Interviewer: The target is F-box/LRR-repeat protein 17, possibly just one domain of it, and the binder is a nanobody.

Target sequence: QLEGCKLCLHVTDKSVRAFAEHCPELQFVGFMGCSVTSQGVIHLTRLRNLTSLDLRHISELNNETVMEVVRKCRSLSSLNLCLNWSINDRCVEIIAKEGRSLKELYLVSCKITDYALIAIGQYSSSIETVDAGWCKDITDQGATQIAQNSKSLRYLGLMRCDKVNEETVERLVLQYPHIVFSTVMQDCKRTLERAYQMGWSPNTSTGS

Starting nanobody: EVQLVESGGGLVQAGGSLRLSCVASGIGASINFMAWYRQPPGNERDWVATIKGDKTAYADSVKGRFTVSRDNAKNTLYLQMNSLEPEDTATYYCWDKLLNIWGQGTLVTVSS

Where do they meet?

Designer: At a patch of the target that includes helical Val173, Leu174 and Gln175, Pro177 in a loop, and helical Glu193 and Gln197. Every structure and binding effect here is computed, not measured. Changes are all in the nanobody, which is numbered sequentially rather than by an antibody scheme.

Interviewer: With the start as the working design, what about glutamate in place of Ala35 and leucine in place of Trp95?

Designer: Predicted affinity decreases sharply. Trp95 in CDR3 originally rests against the target's Pro177, which Ala35 in CDR1 just brushes. The variant has no reliable placement, so I can only infer that a smaller side chain, a new charge or both suit that nonpolar ring poorly.

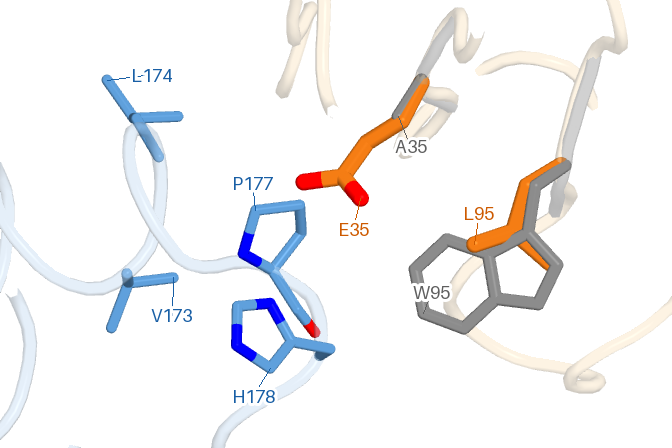
Leu95 and Glu35 overlaid on the earlier pose near target Pro177 and His178, with old side chains gray, new ones orange and target residues blue. Dashes in these pictures mark polar contacts in a single prediction; the description keeps to bonds found in a majority of the models.

Interviewer: And glutamine in place of Ala57, with phenylalanine in place of Leu99?

Designer: That ranks lower. In CDR2, Gln57 keeps alanine's contact with the target's Leu174 and adds Gln175. In CDR3, Phe99 lies against the target's Gln197, which leucine only grazes. These added contacts don't explain the loss.

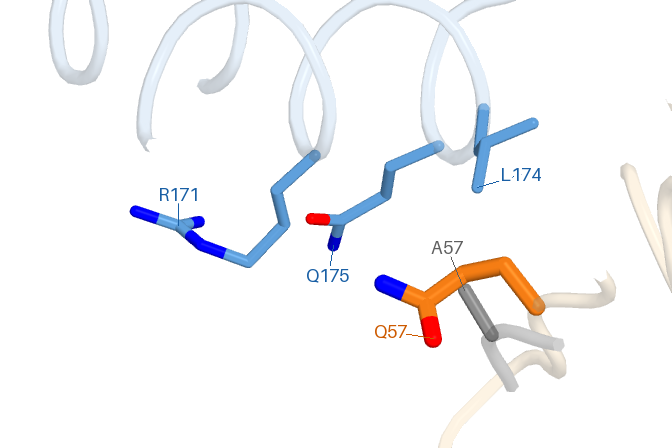
Glutamine in place of Ala57, beside target Arg171, Leu174 and Gln175.

Interviewer: Lysine in place of Ala57 and methionine in place of Leu99?

Designer: A large predicted loss, with no trustworthy binding arrangement. A long, charged chain may fit badly where alanine meets the target's Leu174, but this pair doesn't separate the changes.

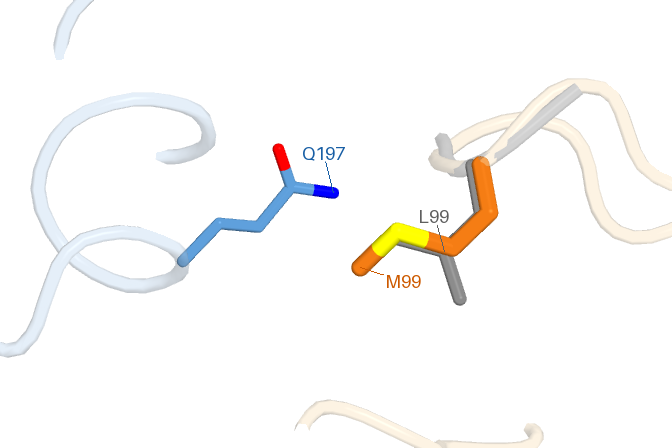
Methionine in place of Leu99, overlaid on the earlier pose by target Gln197.

Interviewer: How about isoleucine in place of Leu98 and arginine in place of Leu99?

Designer: Predicted affinity is about level, so neither is kept. Leu98 in CDR3 contacts the target's Glu193, and its backbone hydrogen-bonds to Gln197. Both new residues instead lean on Gln197, perhaps an even trade.

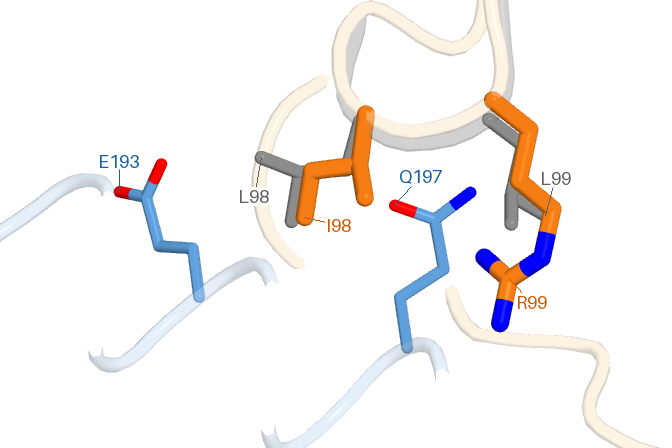
The changes to Ile98 and Arg99, with target Glu193 and Gln197.

Interviewer: Proline in place of Ala57, plus threonine in place of Leu99?

Designer: It comes out far behind in the prediction. Its placement is too uncertain to follow the old contacts with the target's Leu174 and Gln197. Proline restricts the backbone and might distort CDR2, though threonine could contribute.

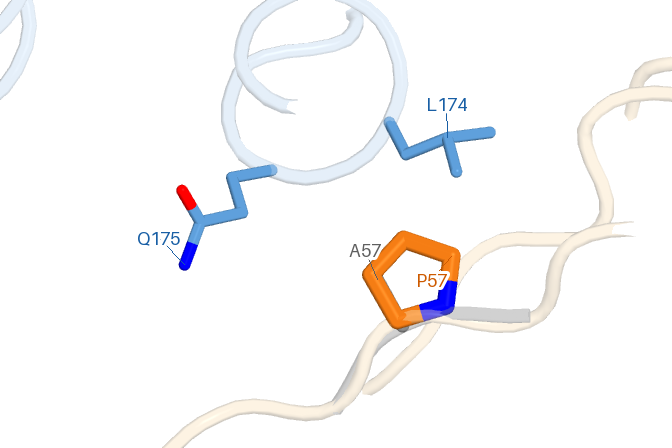
Proline in place of Ala57, overlaid on the earlier pose near target Leu174 and Gln175.

Interviewer: What happens with phenylalanine in place of Thr56 and serine in place of Leu98?

Designer: The ranking hardly moves, and the working design stays. Either residue at CDR2 position 56 only skims the target's Leu174. Ser98 gives up the contact with target Glu193 and the hydrogen bond to Gln197, suggesting these are dispensable.

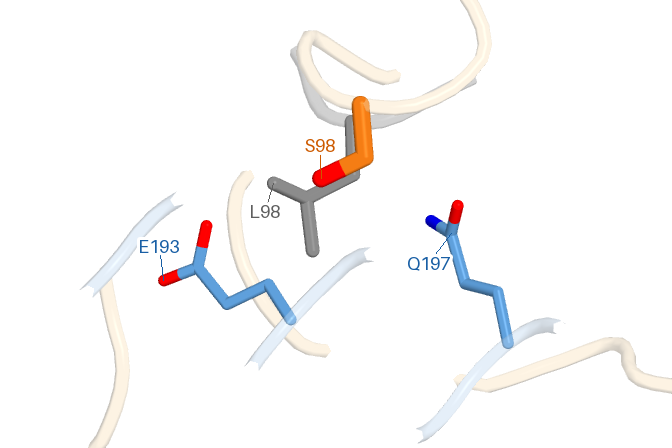
Serine in place of Leu98, near target Glu193 and Gln197.

Interviewer: Glycine in place of Lys52, with threonine in place of Leu98?

Designer: This is expected to reduce affinity greatly, and no dependable pose emerges. Lys52 in CDR2 normally lies against the target's Leu174. Glycine removes that side chain and loosens the backbone, the likelier cause given that position 98 has tolerated other residues.

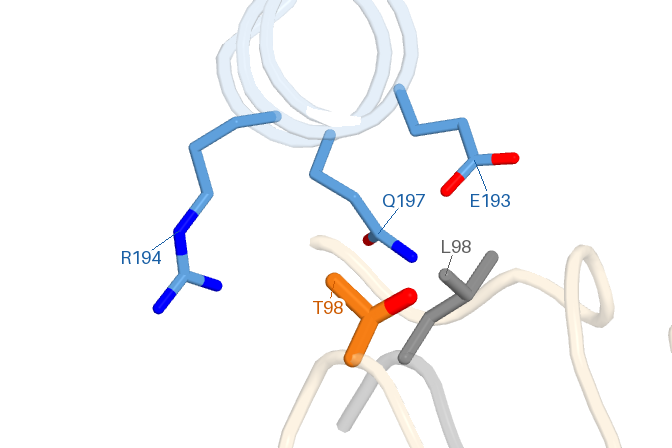
Threonine in place of Leu98, with target Glu193, Arg194 and Gln197.

Interviewer: And lysine in place of Ala57 alongside glutamine in place of Trp95?

Designer: It ranks far lower and cannot be placed reliably. Nonpolar side chains meeting the target's Leu174 and Pro177 both become polar, and either change could be responsible.

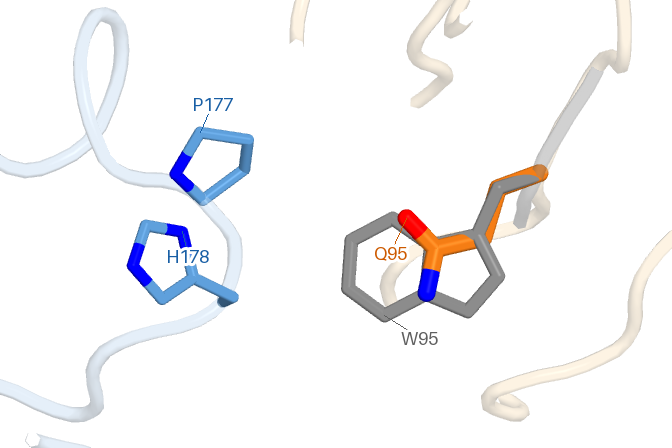
Glutamine in place of Trp95, overlaid on the earlier pose by target Pro177 and His178.

Interviewer: What of leucine in place of Phe33 and valine in place of Leu99?

Designer: Predicted affinity decreases steeply, leaving the geometry unresolved. Phe33 in CDR1 spans the target's Val173 and Pro177. Leucine is also hydrophobic but may not replace that flat ring, although valine's share is unknown.

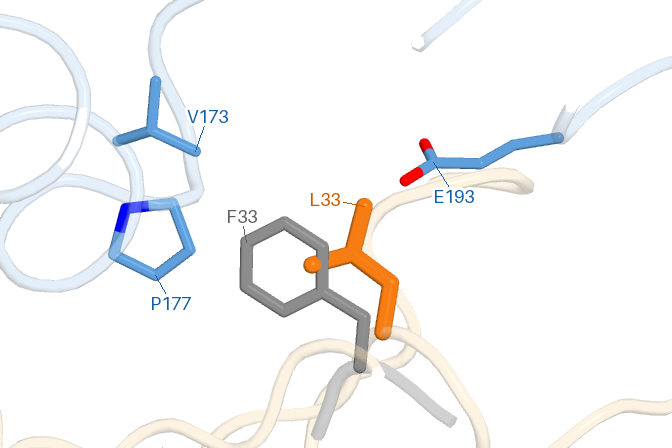
Leucine in place of Phe33, with target Val173, Pro177 and Glu193.

Interviewer: Threonine in place of Lys55 and methionine in place of Leu99?

Designer: That comes out behind in the prediction. The contacts don't say why: position 55 in CDR2 still meets the target's Leu174, and 99 still grazes its Gln197. Since a pose survives with Met99, Lys57 looks the likelier problem in their earlier pairing.

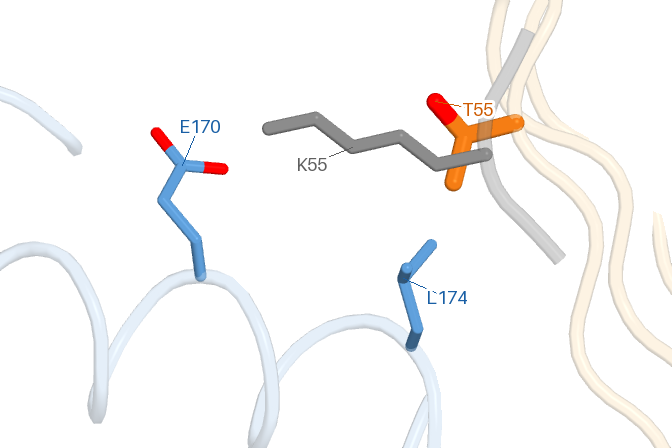
Threonine in place of Lys55, near target Glu170 and Leu174.

Interviewer: How does tyrosine in place of Phe33 fare, with asparagine in place of Leu98?

Designer: It is a predicted loss. Tyr33 only brushes the target's Val173 and Pro177, where phenylalanine sits snugly, and Asn98 keeps just a light touch on its Gln197. The added hydroxyl may suit that nonpolar spot poorly, but its effect isn't isolated.

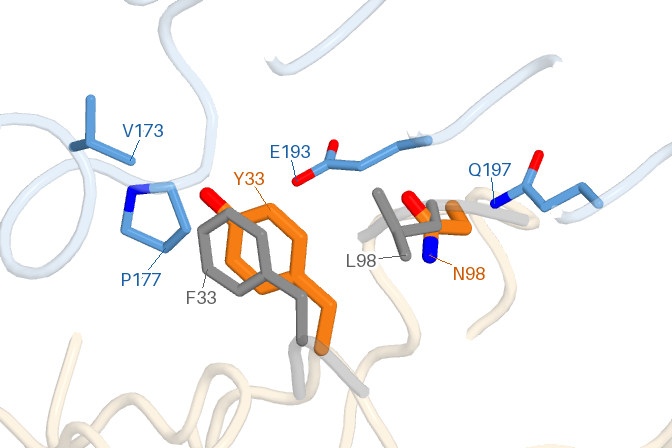
The changes to Tyr33 and Asn98, with target Val173, Pro177, Glu193 and Gln197.

Interviewer: Phenylalanine in place of Ala57 and aspartate in place of Trp95?

Designer: The pair ranks far lower, without a credible pose. Phenylalanine may crowd the target's Leu174, while aspartate offers its Pro177 a small charged group instead of a broad ring.

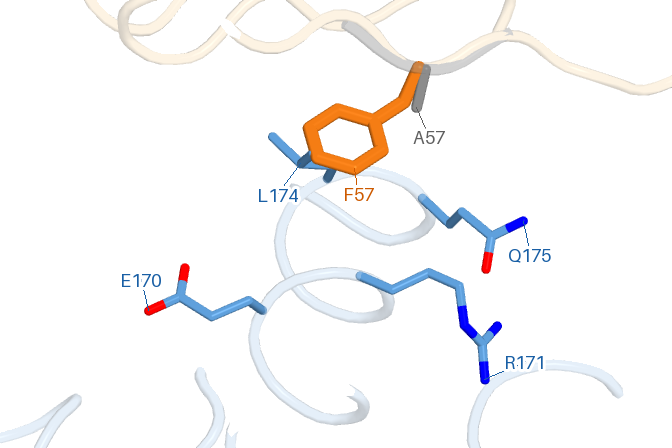
Phenylalanine in place of Ala57, overlaid on the earlier pose near target Leu174 and Gln175.

Interviewer: What about leucine in place of Ile31 and arginine in place of Lys97?

Designer: Predicted affinity increases, and this becomes the working design. Neither residue at CDR1 position 31 touches the target consistently. Arg97 in CDR3 keeps lysine's hydrogen bond to the backbone of the target's Pro177 but no longer nestles against that residue. Arginine is a good donor for a backbone carbonyl, yet the contacts neither explain the gain nor assign it to one change.

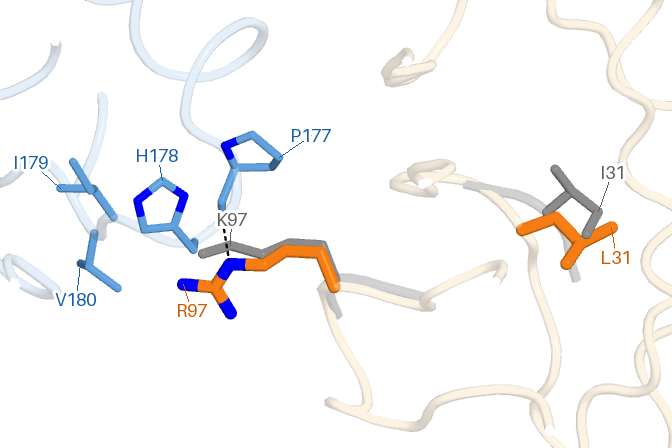
The changes to Arg97 and Leu31, with target Pro177, His178, Ile179 and Val180.

Interviewer: From there, valine in place of Thr56 and isoleucine in place of Leu99?

Designer: The prediction is essentially unchanged, so neither carries forward. Faint contacts with the target's Leu174 and Gln197 fade, which suggests they contribute little.

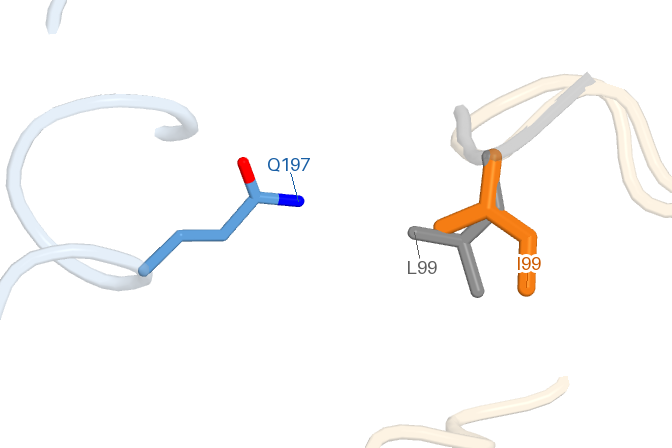
Isoleucine in place of Leu99, with target Gln197.

Interviewer: And valine in place of Ala35, with asparagine in place of Leu98?

Designer: This is expected to enhance affinity, and both are kept. Val35 presses against the target's Pro177, which alanine scarcely reaches, although the nanobody's Tyr37 loses its own contact there. Asn98 only skims the target's Glu193 and Gln197, whereas leucine rests on Glu193. A closer nonpolar fit from valine is a plausible cause, but it never appears alone.

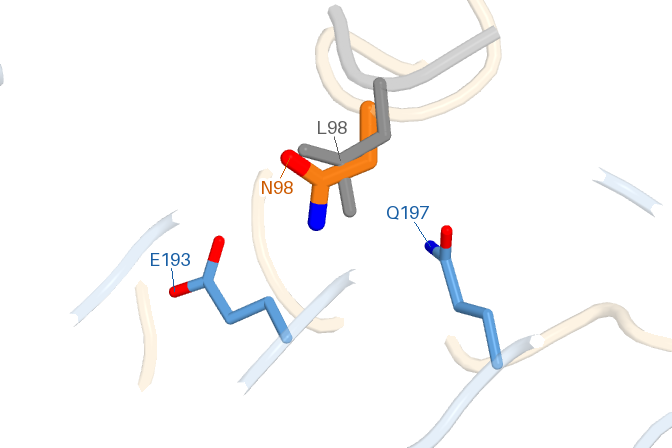
Asparagine in place of Leu98, near target Glu193 and Gln197.

Interviewer: Which design is best overall?

Designer: That one, carrying Leu31, Val35, Arg97 and Asn98. It ranks far higher than the start, and its interface is predicted with confidence.

Final sequence: EVQLVESGGGLVQAGGSLRLSCVASGIGASLNFMVWYRQPPGNERDWVATIKGDKTAYADSVKGRFTVSRDNAKNTLYLQMNSLEPEDTATYYCWDRNLNIWGQGTLVTVSS

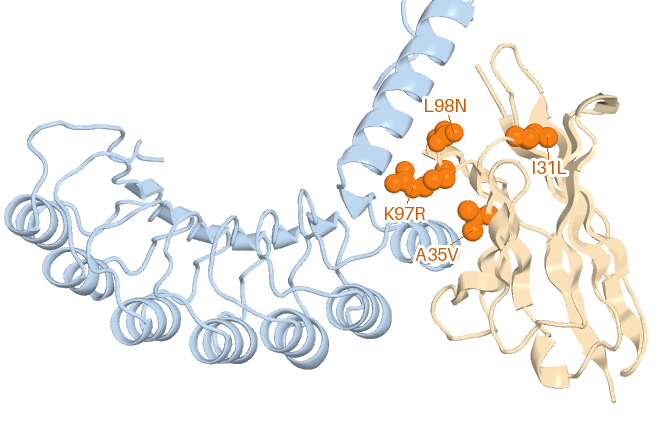
The final complex, with the target pale blue, the nanobody pale orange and side chains that differ from the start as orange spheres.

Interviewer: So what does this target want from a binder?

Designer: The predictions favor a nonpolar enclosure for the target's Pro177, built from the nanobody's aromatic Phe33, framework Trp47 and Trp95, plus compact Val35. Those rings also reach the target's Val173, Gln175 and His178, respectively. They favor hydrogen-bond donors for the target's backbone too: Arg97 for Pro177 and Thr50 for Leu174. The nanobody's Thr50, long Lys52 and small Ala57 cover that leucine. Trp47 and Thr50 are never varied, so their case rests on contacts alone.

Nanobody positions 56, 98 and 99 look more permissive. Because every change comes paired, the cautions are inferences: avoid replacing the rings at 33 and 95, putting a charge at 35, stripping the side chain from 52, or bringing bulk or proline to 57.